# Substitutions in a nanobody directed at a UPF0102 protein

The target is UPF0102 protein SAMN05216340_11712, from Bacillota.

Target sequence: MKNMGLWGENKAVEFLKAKNYTILARNYHSRFGEIDIIARKQNTIIFVEVKTRKNTAFGFPAEFVDYQKQQKIMKTAQLYINDNFNAEFDYRFDIIEVFHYDDNKVKFNHLKGAFEL

Starting nanobody, numbered sequentially along the chain: ELQLVESGGGLVQAGGSLTVSCAASGRSISSFDMGWSRQAPGKERELVAGIDKNGYTNYADSVKGRFTISRDNAKNTLYLQMNSLKPEDTAMYYCAADRLLSSSPNQDIYEIYWGQGTQVTVSG

Folding the sequences together gives this model.
Amino acid sequence: MKNMGLWGENKAVEFLKAKNYTILARNYHSRFGEIDIIARKQNTIIFVEVKTRKNTAFGFPAEFVDYQKQQKIMKTAQLYINDNFNAEFDYRFDIIEVFHYDDNKVKFNHLKGAFEL
Amino acid sequence: ELQLVESGGGLVQAGGSLTVSCAASGRSISSFDMGWSRQAPGKERELVAGIDKNGYTNYADSVKGRFTISRDNAKNTLYLQMNSLKPEDTAMYYCAADRLLSSSPNQDIYEIYWGQGTQVTVSG
């Protein structure tokens, strides 16, 4: 059956759609790495890394993607940009942490612009 | 702790109407944005209708003009009136409550509650 990472990614997609983002791609792969979600809001293309956690401590400390992972995401994003000729857009890299409490409650920590090229 | 319980689902003929309800308990819904989503077998869950805490509504294109979302904060209840039902509307319908817990320039934290769903089946 579906693993916790896929569940978290599905929840992040639902969350983004509820906040008026358009989902352009999921699980976009390149020779450098992968991007969990590619979305658009207005003139911004957003590359999203999803982190799923089974529980949470009070005060949700920001969860950072390590430098090597950031580089893989950025290289993969550059390939996506080149292939789709979206030079007129702004680009942003986000992290969405999805915290599973139980089947009926989820919390989201949406870190906008969490890293840059 | 917010709990959401949907009701009012059932079997209905194409062209018919149905109202589903979502009763909330444990906390008031007045500070929450509320919404309905649905999931048909083998399909992804999709947003159907939303109503923010100020009463502003939005709808998926597939249901505009046929479905009406409303909220009654005094009764702690969310409604979805579904008219002109089609077989494509057959799905499990889920109530959701969404609240922004904190916000800063680059970070938003939300909590979301979901109900267990109520089945709507449109035949014909």
């Amino acid at each position: 059956m579906k693993n916790m990472g896929l569940w978290g990614e599905n929840k992040a997609v639902e969350f983004l759609k509820a906040k008026n983002y358009t989902i352009l791609a999921r699980n976009y792969h390149s020779r450098f790495g992968e991007i969990d979600i590619i979305a658009r809001k207005q003139n911004t293309i957003i590359f999203v890394e999803v982190k799923t956690r089974k529980n949470t401590a009070f005060g949700f400390p920001a969860e950072f993607v390590d430098y090597q992972k950031q580089q893989k995401i950025m290289k993969t994003a550059q390939l996506y940009i080149n292939d789709n000729f979206n030079a007129e857009f702004d680009y942003r890299f986000d992290i969405i942490e999805v915290f599973h409490y139980d089947d009926n409650k989820v919390k989201f920590n949406h870190l906008k612009g969490a890293f840059e090229l | 702790e917010l709990q959401l319980v949907e009701s009012g689902g059932g079997l209905v003929q194409a062209g018919g109407s149905l109202t589903v309800s979502c009763a909330a308990s444990g906390r008031s819904i007045s500070s929450f944005d509320m919404g309905w989503s649905r999931q048909a077998p083998g399909k992804e869950r999709e947003l159907v209708a939303g109503i923010d805490k100020n009463g502003y509504t939005n709808y998926a294109d597939s249901v505009k003009g046929r479905f009406t979302i409303s909220r009654d904060n005094a009764k702690n209840t969310l409604y979805l009136q579904m008219n002109s039902l089609k077989p494509e509307d057959t799905a499990m319908y889920y109530c959701a409550a969404d609240r922004l817990l904190s916000s800063s320039p680059n970070q938003d934290i939300y909590e979301i509650y979901w109900g267990q769903g109520t089945q709507v089946t449109v035949s014909g």

All structures and outcomes described here come from computation, and none has been measured.

## Round 1: N58K

The CDR2 substitution N58K is computed to be favorable relative to the starting design. The asparagine has no persistent partner, whereas the lysine donates hydrogen bonds to target N20 and to the backbone of target A18, where a helix gives way to a loop. Its greater length probably brings these acceptors within reach.

Elsewhere, binder I109 moves from target F60 to F58, and binder R45 and L47 lose their packing against target E14 and A18, respectively. The N58K variant becomes the reference, the design on which further substitutions are made and judged.

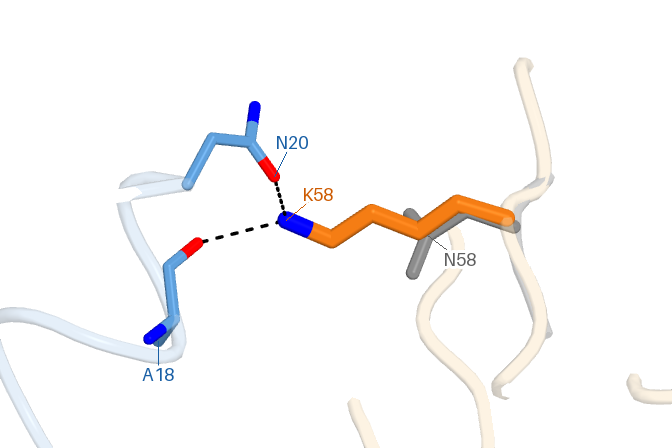
N58K beside target A18 and N20, with the old side chain in gray, the new one in orange and target residues in blue. Dashes in these pictures mark polar contacts in a single prediction; the discussion ignores those that don't recur across predictions.

## Round 2: D108F

In CDR3, D108F is predicted to be strongly deleterious. The reference aspartate pairs its backbone with that of target strand residue H110 and forms a salt bridge with target K112. Phenylalanine removes the charge and adds a bulky ring at a polar site. Either could be costly, but the variant cannot be placed reliably on the target, so its contacts are unknown. D108 stays.

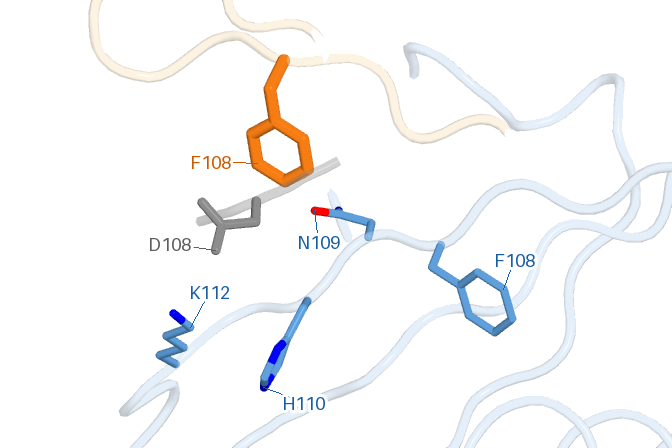
D108F overlaid on the reference pose, with target F108, N109, H110 and K112.

## Round 3: S102A/D108E

Predicted binding is essentially unchanged by the CDR3 pair S102A/D108E. Binder position 102 makes no lasting contact as either serine or alanine. Glutamate at 108 preserves both the backbone hydrogen bond to target H110 and the salt bridge to target K112, while binder E1 gains contact with target K105. The site appears to accept either acid, although the two substitutions are not separated here. Neither is carried forward.

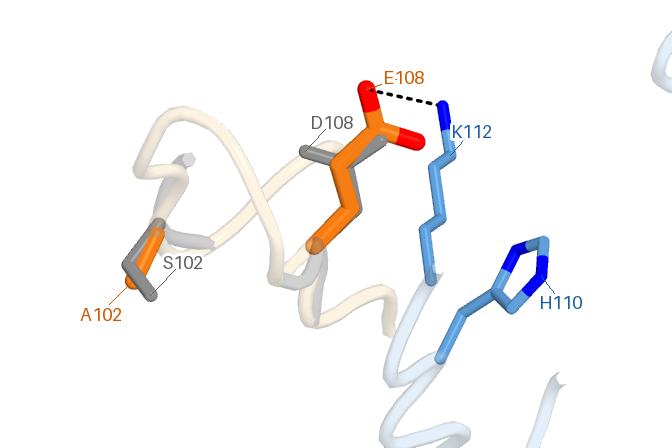
S102A/D108E, shown with target H110 and K112.

## Round 4: N106D/D108R

The CDR3 variant N106D/D108R is a far poorer predicted binder and is set aside. In the reference, both positions engage target K112, N106 through backbone hydrogen bonding and D108 through its charge. The variant yields no dependable model of the complex. Arginine would put a positive charge beside that lysine, a plausible source of repulsion, but N106D may also contribute.

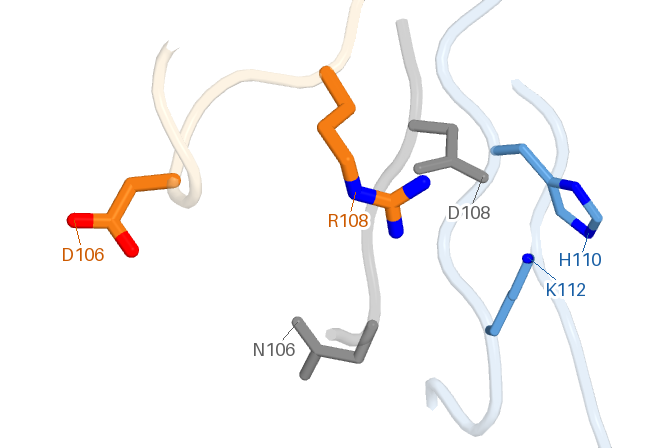
N106D/D108R superimposed on the reference pose near target H110 and K112.

## Round 5: K58W/Y113A

Combining K58W in CDR2 with Y113A in CDR3 is expected to reduce affinity. Tryptophan gives up the lysine's hydrogen bonds to target A18 and N20 and finds no stable contact in return. Alanine only grazes target N104 and K105, whereas the tyrosine lies against K105.

New packing of binder L47 on target A18 and binder W114 on target N104 apparently fails to compensate. Either substitution could account for the decline, and the reference stands.

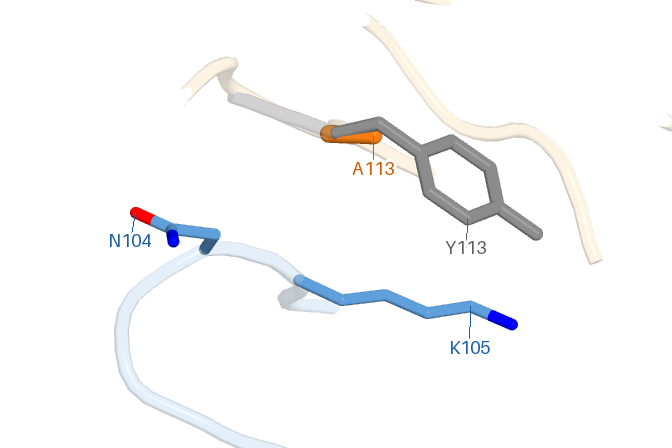
Y113A next to target N104 and K105.

## Round 6: Q107L

Q107L, in CDR3, is predicted to be neutral. The glutamine rests against target strand residues N109 and L111 and hydrogen bonds to the former. Leucine keeps the packing without the bond, which suggests that covering this surface matters more than the amide does.

Other shifts may also balance out: binder R45 gains contacts with target E14 and K17, and binder I112 with target F15, while binder I109 loses contact with target N109. Q107 is retained.

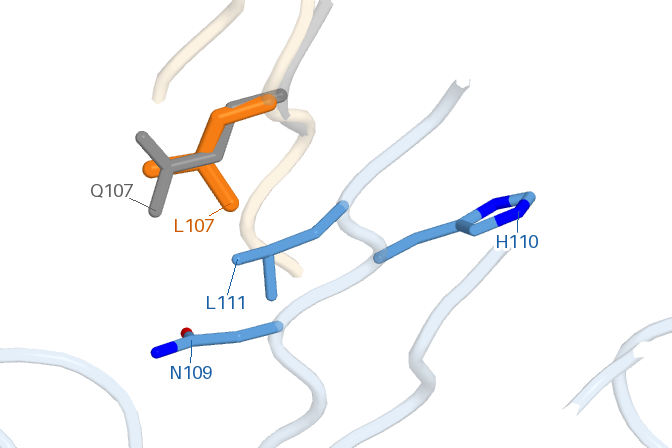
Q107L alongside target N109, H110 and L111.

## Round 7: I112T

Predicted binding is sharply reduced by the CDR3 substitution I112T. The isoleucine forms a backbone hydrogen bond with target V106 and sets its side chain against target F108. Threonine is similarly branched but smaller, and it would bring a hydroxyl up to that aromatic ring. A weakened hydrophobic contact is the likely cause, although the variant's position on the target is too uncertain to confirm it. The substitution is dropped.

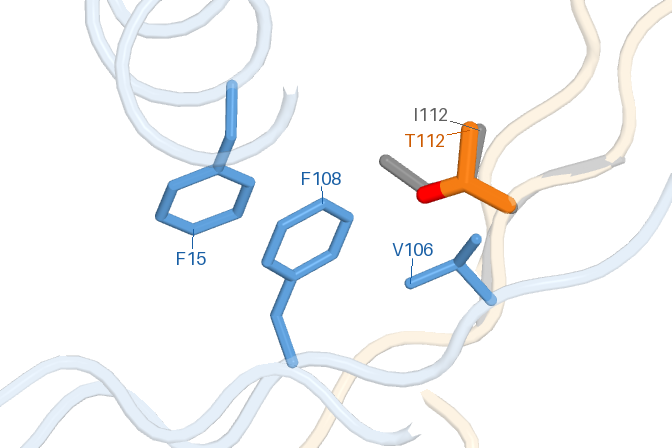
I112T laid onto the reference pose, with target F15, V106 and F108.

## Round 8: D108S

D108S is computed to be highly unfavorable. Serine maintains the backbone hydrogen bond to target H110, but the salt bridge to target K112 disappears, as does the packing of binder I109 against target F58. Because the penalty arises with a small polar residue and intact backbone pairing, it points to the negative charge as the valuable feature. The reference keeps its aspartate.

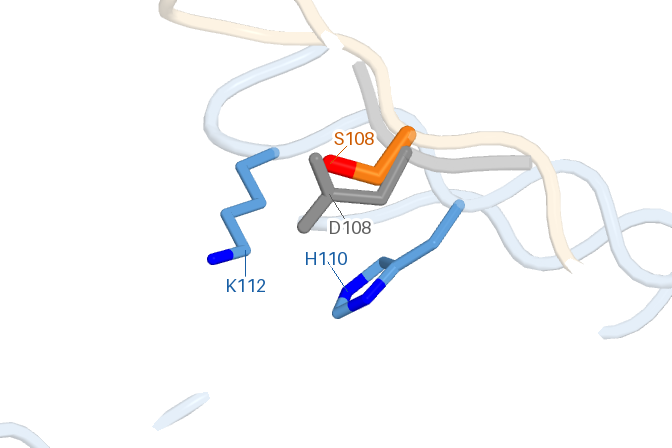
D108S with target H110 and K112.

## Round 9: D108L

D108L is expected to reduce affinity greatly and is not adopted. Leucine resembles aspartate in its branching but cannot form an ion pair with target K112. No trustworthy pose emerges, leaving the fate of the backbone bond to target H110 unknown. Together with phenylalanine and serine, the result suggests that uncharged side chains serve poorly here across a range of sizes.

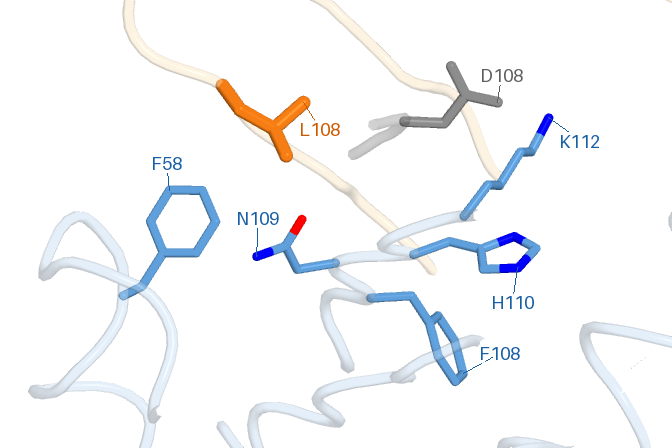
D108L overlaid on the reference pose among target F58, F108, N109, H110 and K112.

## Round 10: Y113L

With Y113L in CDR3, predicted binding is about the same. Leucine lies against target K105 just as tyrosine does, so a sizeable aliphatic group seems able to stand in for the ring. Binder E111 also gains packing on that lysine, binder R45 meets target E14, and binder I109 shifts from target F58 to F60. Y113 remains in the reference.

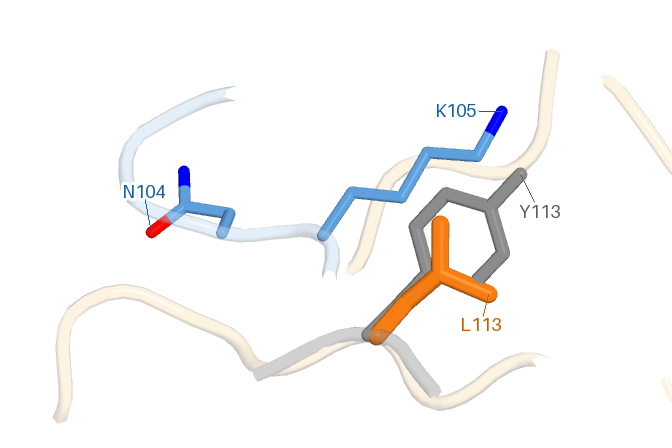
Y113L beside target N104 and K105.

## Round 11: Y110R

The CDR3 substitution Y110R gives a much poorer predicted binder and is discarded. The tyrosine links two elements of the target, pairing its backbone with strand residue F108 while its side chain covers helix residues F15 and K19. The arginine variant has no reliable bound arrangement. Presumably a flexible cation suits neither the target's phenylalanine nor the positive charge of its lysine.

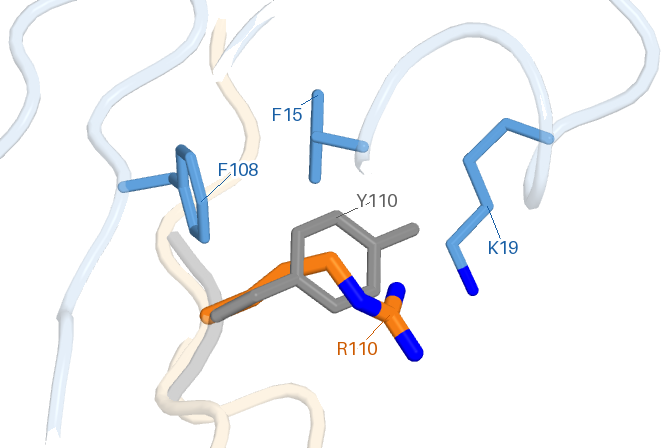
Y110R with target F15, K19 and F108.

## Round 12: Y110L

Y110L is predicted to be severely deleterious. Leucine preserves the backbone bond to target F108 and the contact with target F15, but no longer packs against target K19. Hydrophobicity alone therefore seems insufficient, and a broad ring may be needed to span both helix residues. The reference is unaltered.

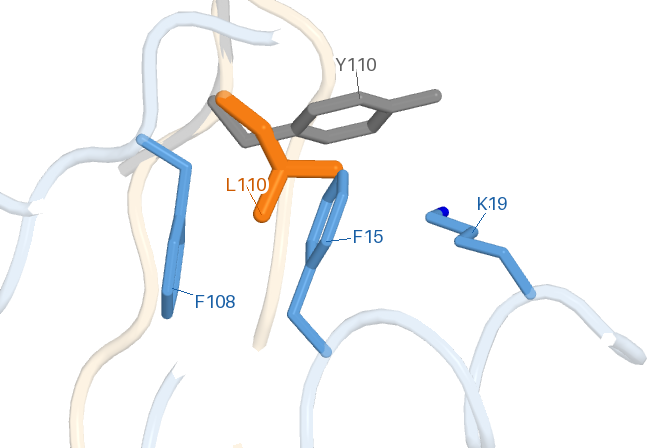
Y110L near target F15, K19 and F108.

## Round 13: D98Y/Y110W

The CDR3 pair D98Y/Y110W is computed to be neutral. Tryptophan reproduces the tyrosine's packing on target F15 and K19 and its backbone bond to target F108. At binder position 98, a salt bridge with target K19 is exchanged for packing against target F15 and A18.

Binder D33 now pairs with target K19, possibly offsetting the lost charge, and binder R45 and I112 gain contact with target E14 and F15, respectively. The individual effects cannot be resolved, and the pair is not carried forward.

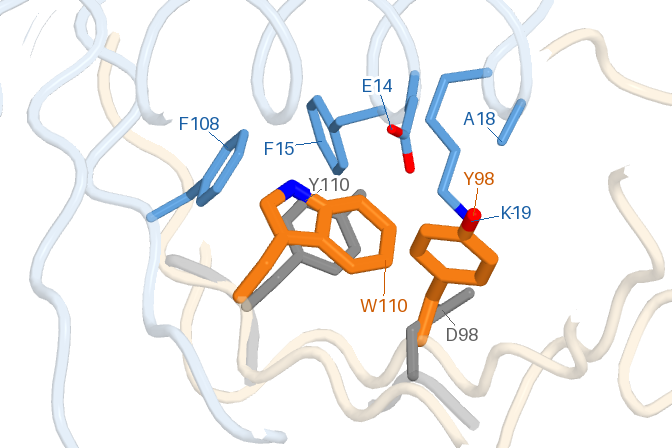
D98Y/Y110W among target E14, F15, A18, K19 and F108.

## Round 14: Y110W/I112V

Predicted binding is improved by Y110W/I112V. Both CDR3 positions keep their partners: W110 covers target F15 and K19 and pairs with the backbone of target F108, while V112 pairs with target V106 and touches the F108 side chain. Binder D33 adds a salt bridge to target K19, this time with binder D98 still present, and binder R45 gains packing on target E14.

A larger ring and a smaller nonpolar neighbor may fit this surface better together, but neither substitution can be credited alone. Both join K58 in the new reference.

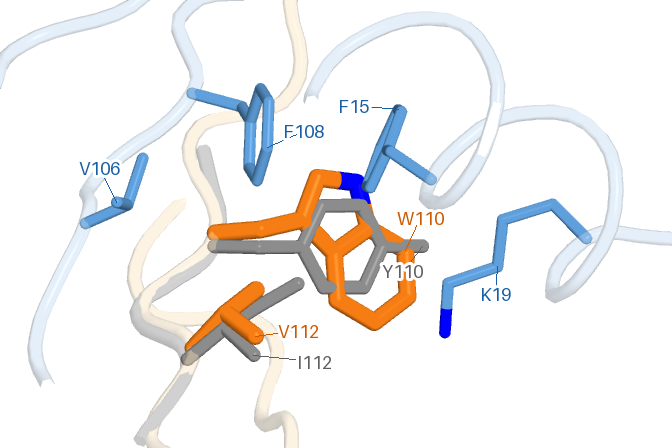
Y110W/I112V with target F15, K19, V106 and F108.

## Round 15: D108E

Made alone on the new reference, D108E is expected to enhance affinity. Glutamate retains the backbone bond to target H110 and the salt bridge to target K112, and it now packs against that lysine as well. The salt bridge from binder D33 to target K19 is lost.

The extra methylene plausibly adds contact while preserving the charge. That packing is absent in round 3, where D108E accompanies S102A with no net gain, so the benefit may depend on the surrounding sequence. E108 is kept.

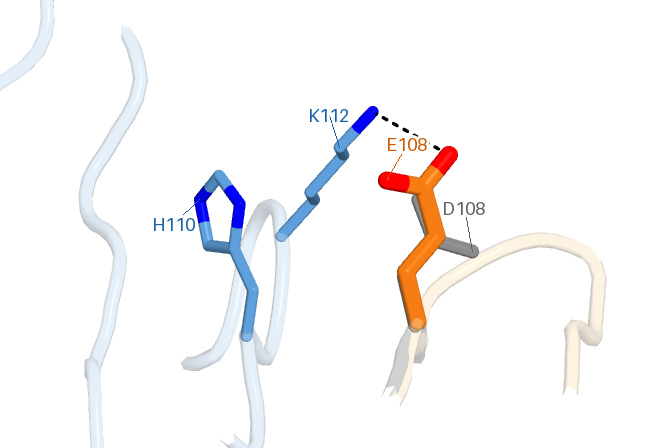
D108E beside target H110 and K112.

## The resulting design: N58K/D108E/Y110W/I112V

The best design overall carries N58K/D108E/Y110W/I112V. It is a far better predicted binder than the starting nanobody, and its interface is modelled with confidence.

Final sequence: ELQLVESGGGLVQAGGSLTVSCAASGRSISSFDMGWSRQAPGKERELVAGIDKNGYTKYADSVKGRFTISRDNAKNTLYLQMNSLKPEDTAMYYCAADRLLSSSPNQEIWEVYWGQGTQVTVSG

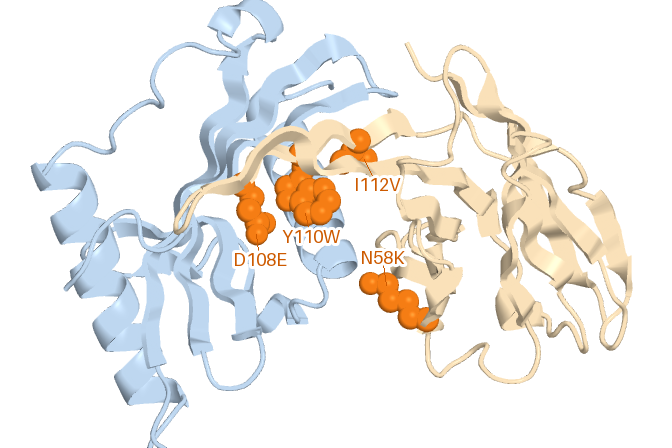
The whole final complex, with the target in pale blue, the binder in pale orange and side chains that differ from the start as orange spheres.

## What the target wants from a binder

The predictions favor an extended CDR3 running along a target strand, with the backbones of binder residues 106, 108, 110, 112 and framework residue 114 bonded to target K112, H110, F108, V106 and N104, respectively.

Along this segment, binder position 108 calls for an acid facing target K112, with glutamate preferred in the final context. Position 110 calls for a large aromatic spanning target F15 and K19, and position 112 for a branched nonpolar residue against target F108. Tryptophan with valine is the best pairing tried. In CDR2, lysine at 58 adds hydrogen bonds at the end of the target helix. Binder positions 107 and 113 are more permissive, each accepting a leucine that preserves its packing.

The predictions argue against an uncharged or positive residue at binder position 108, leucine or arginine at 110, polar threonine at 112, and giving up the contacts of 58 and 113 together.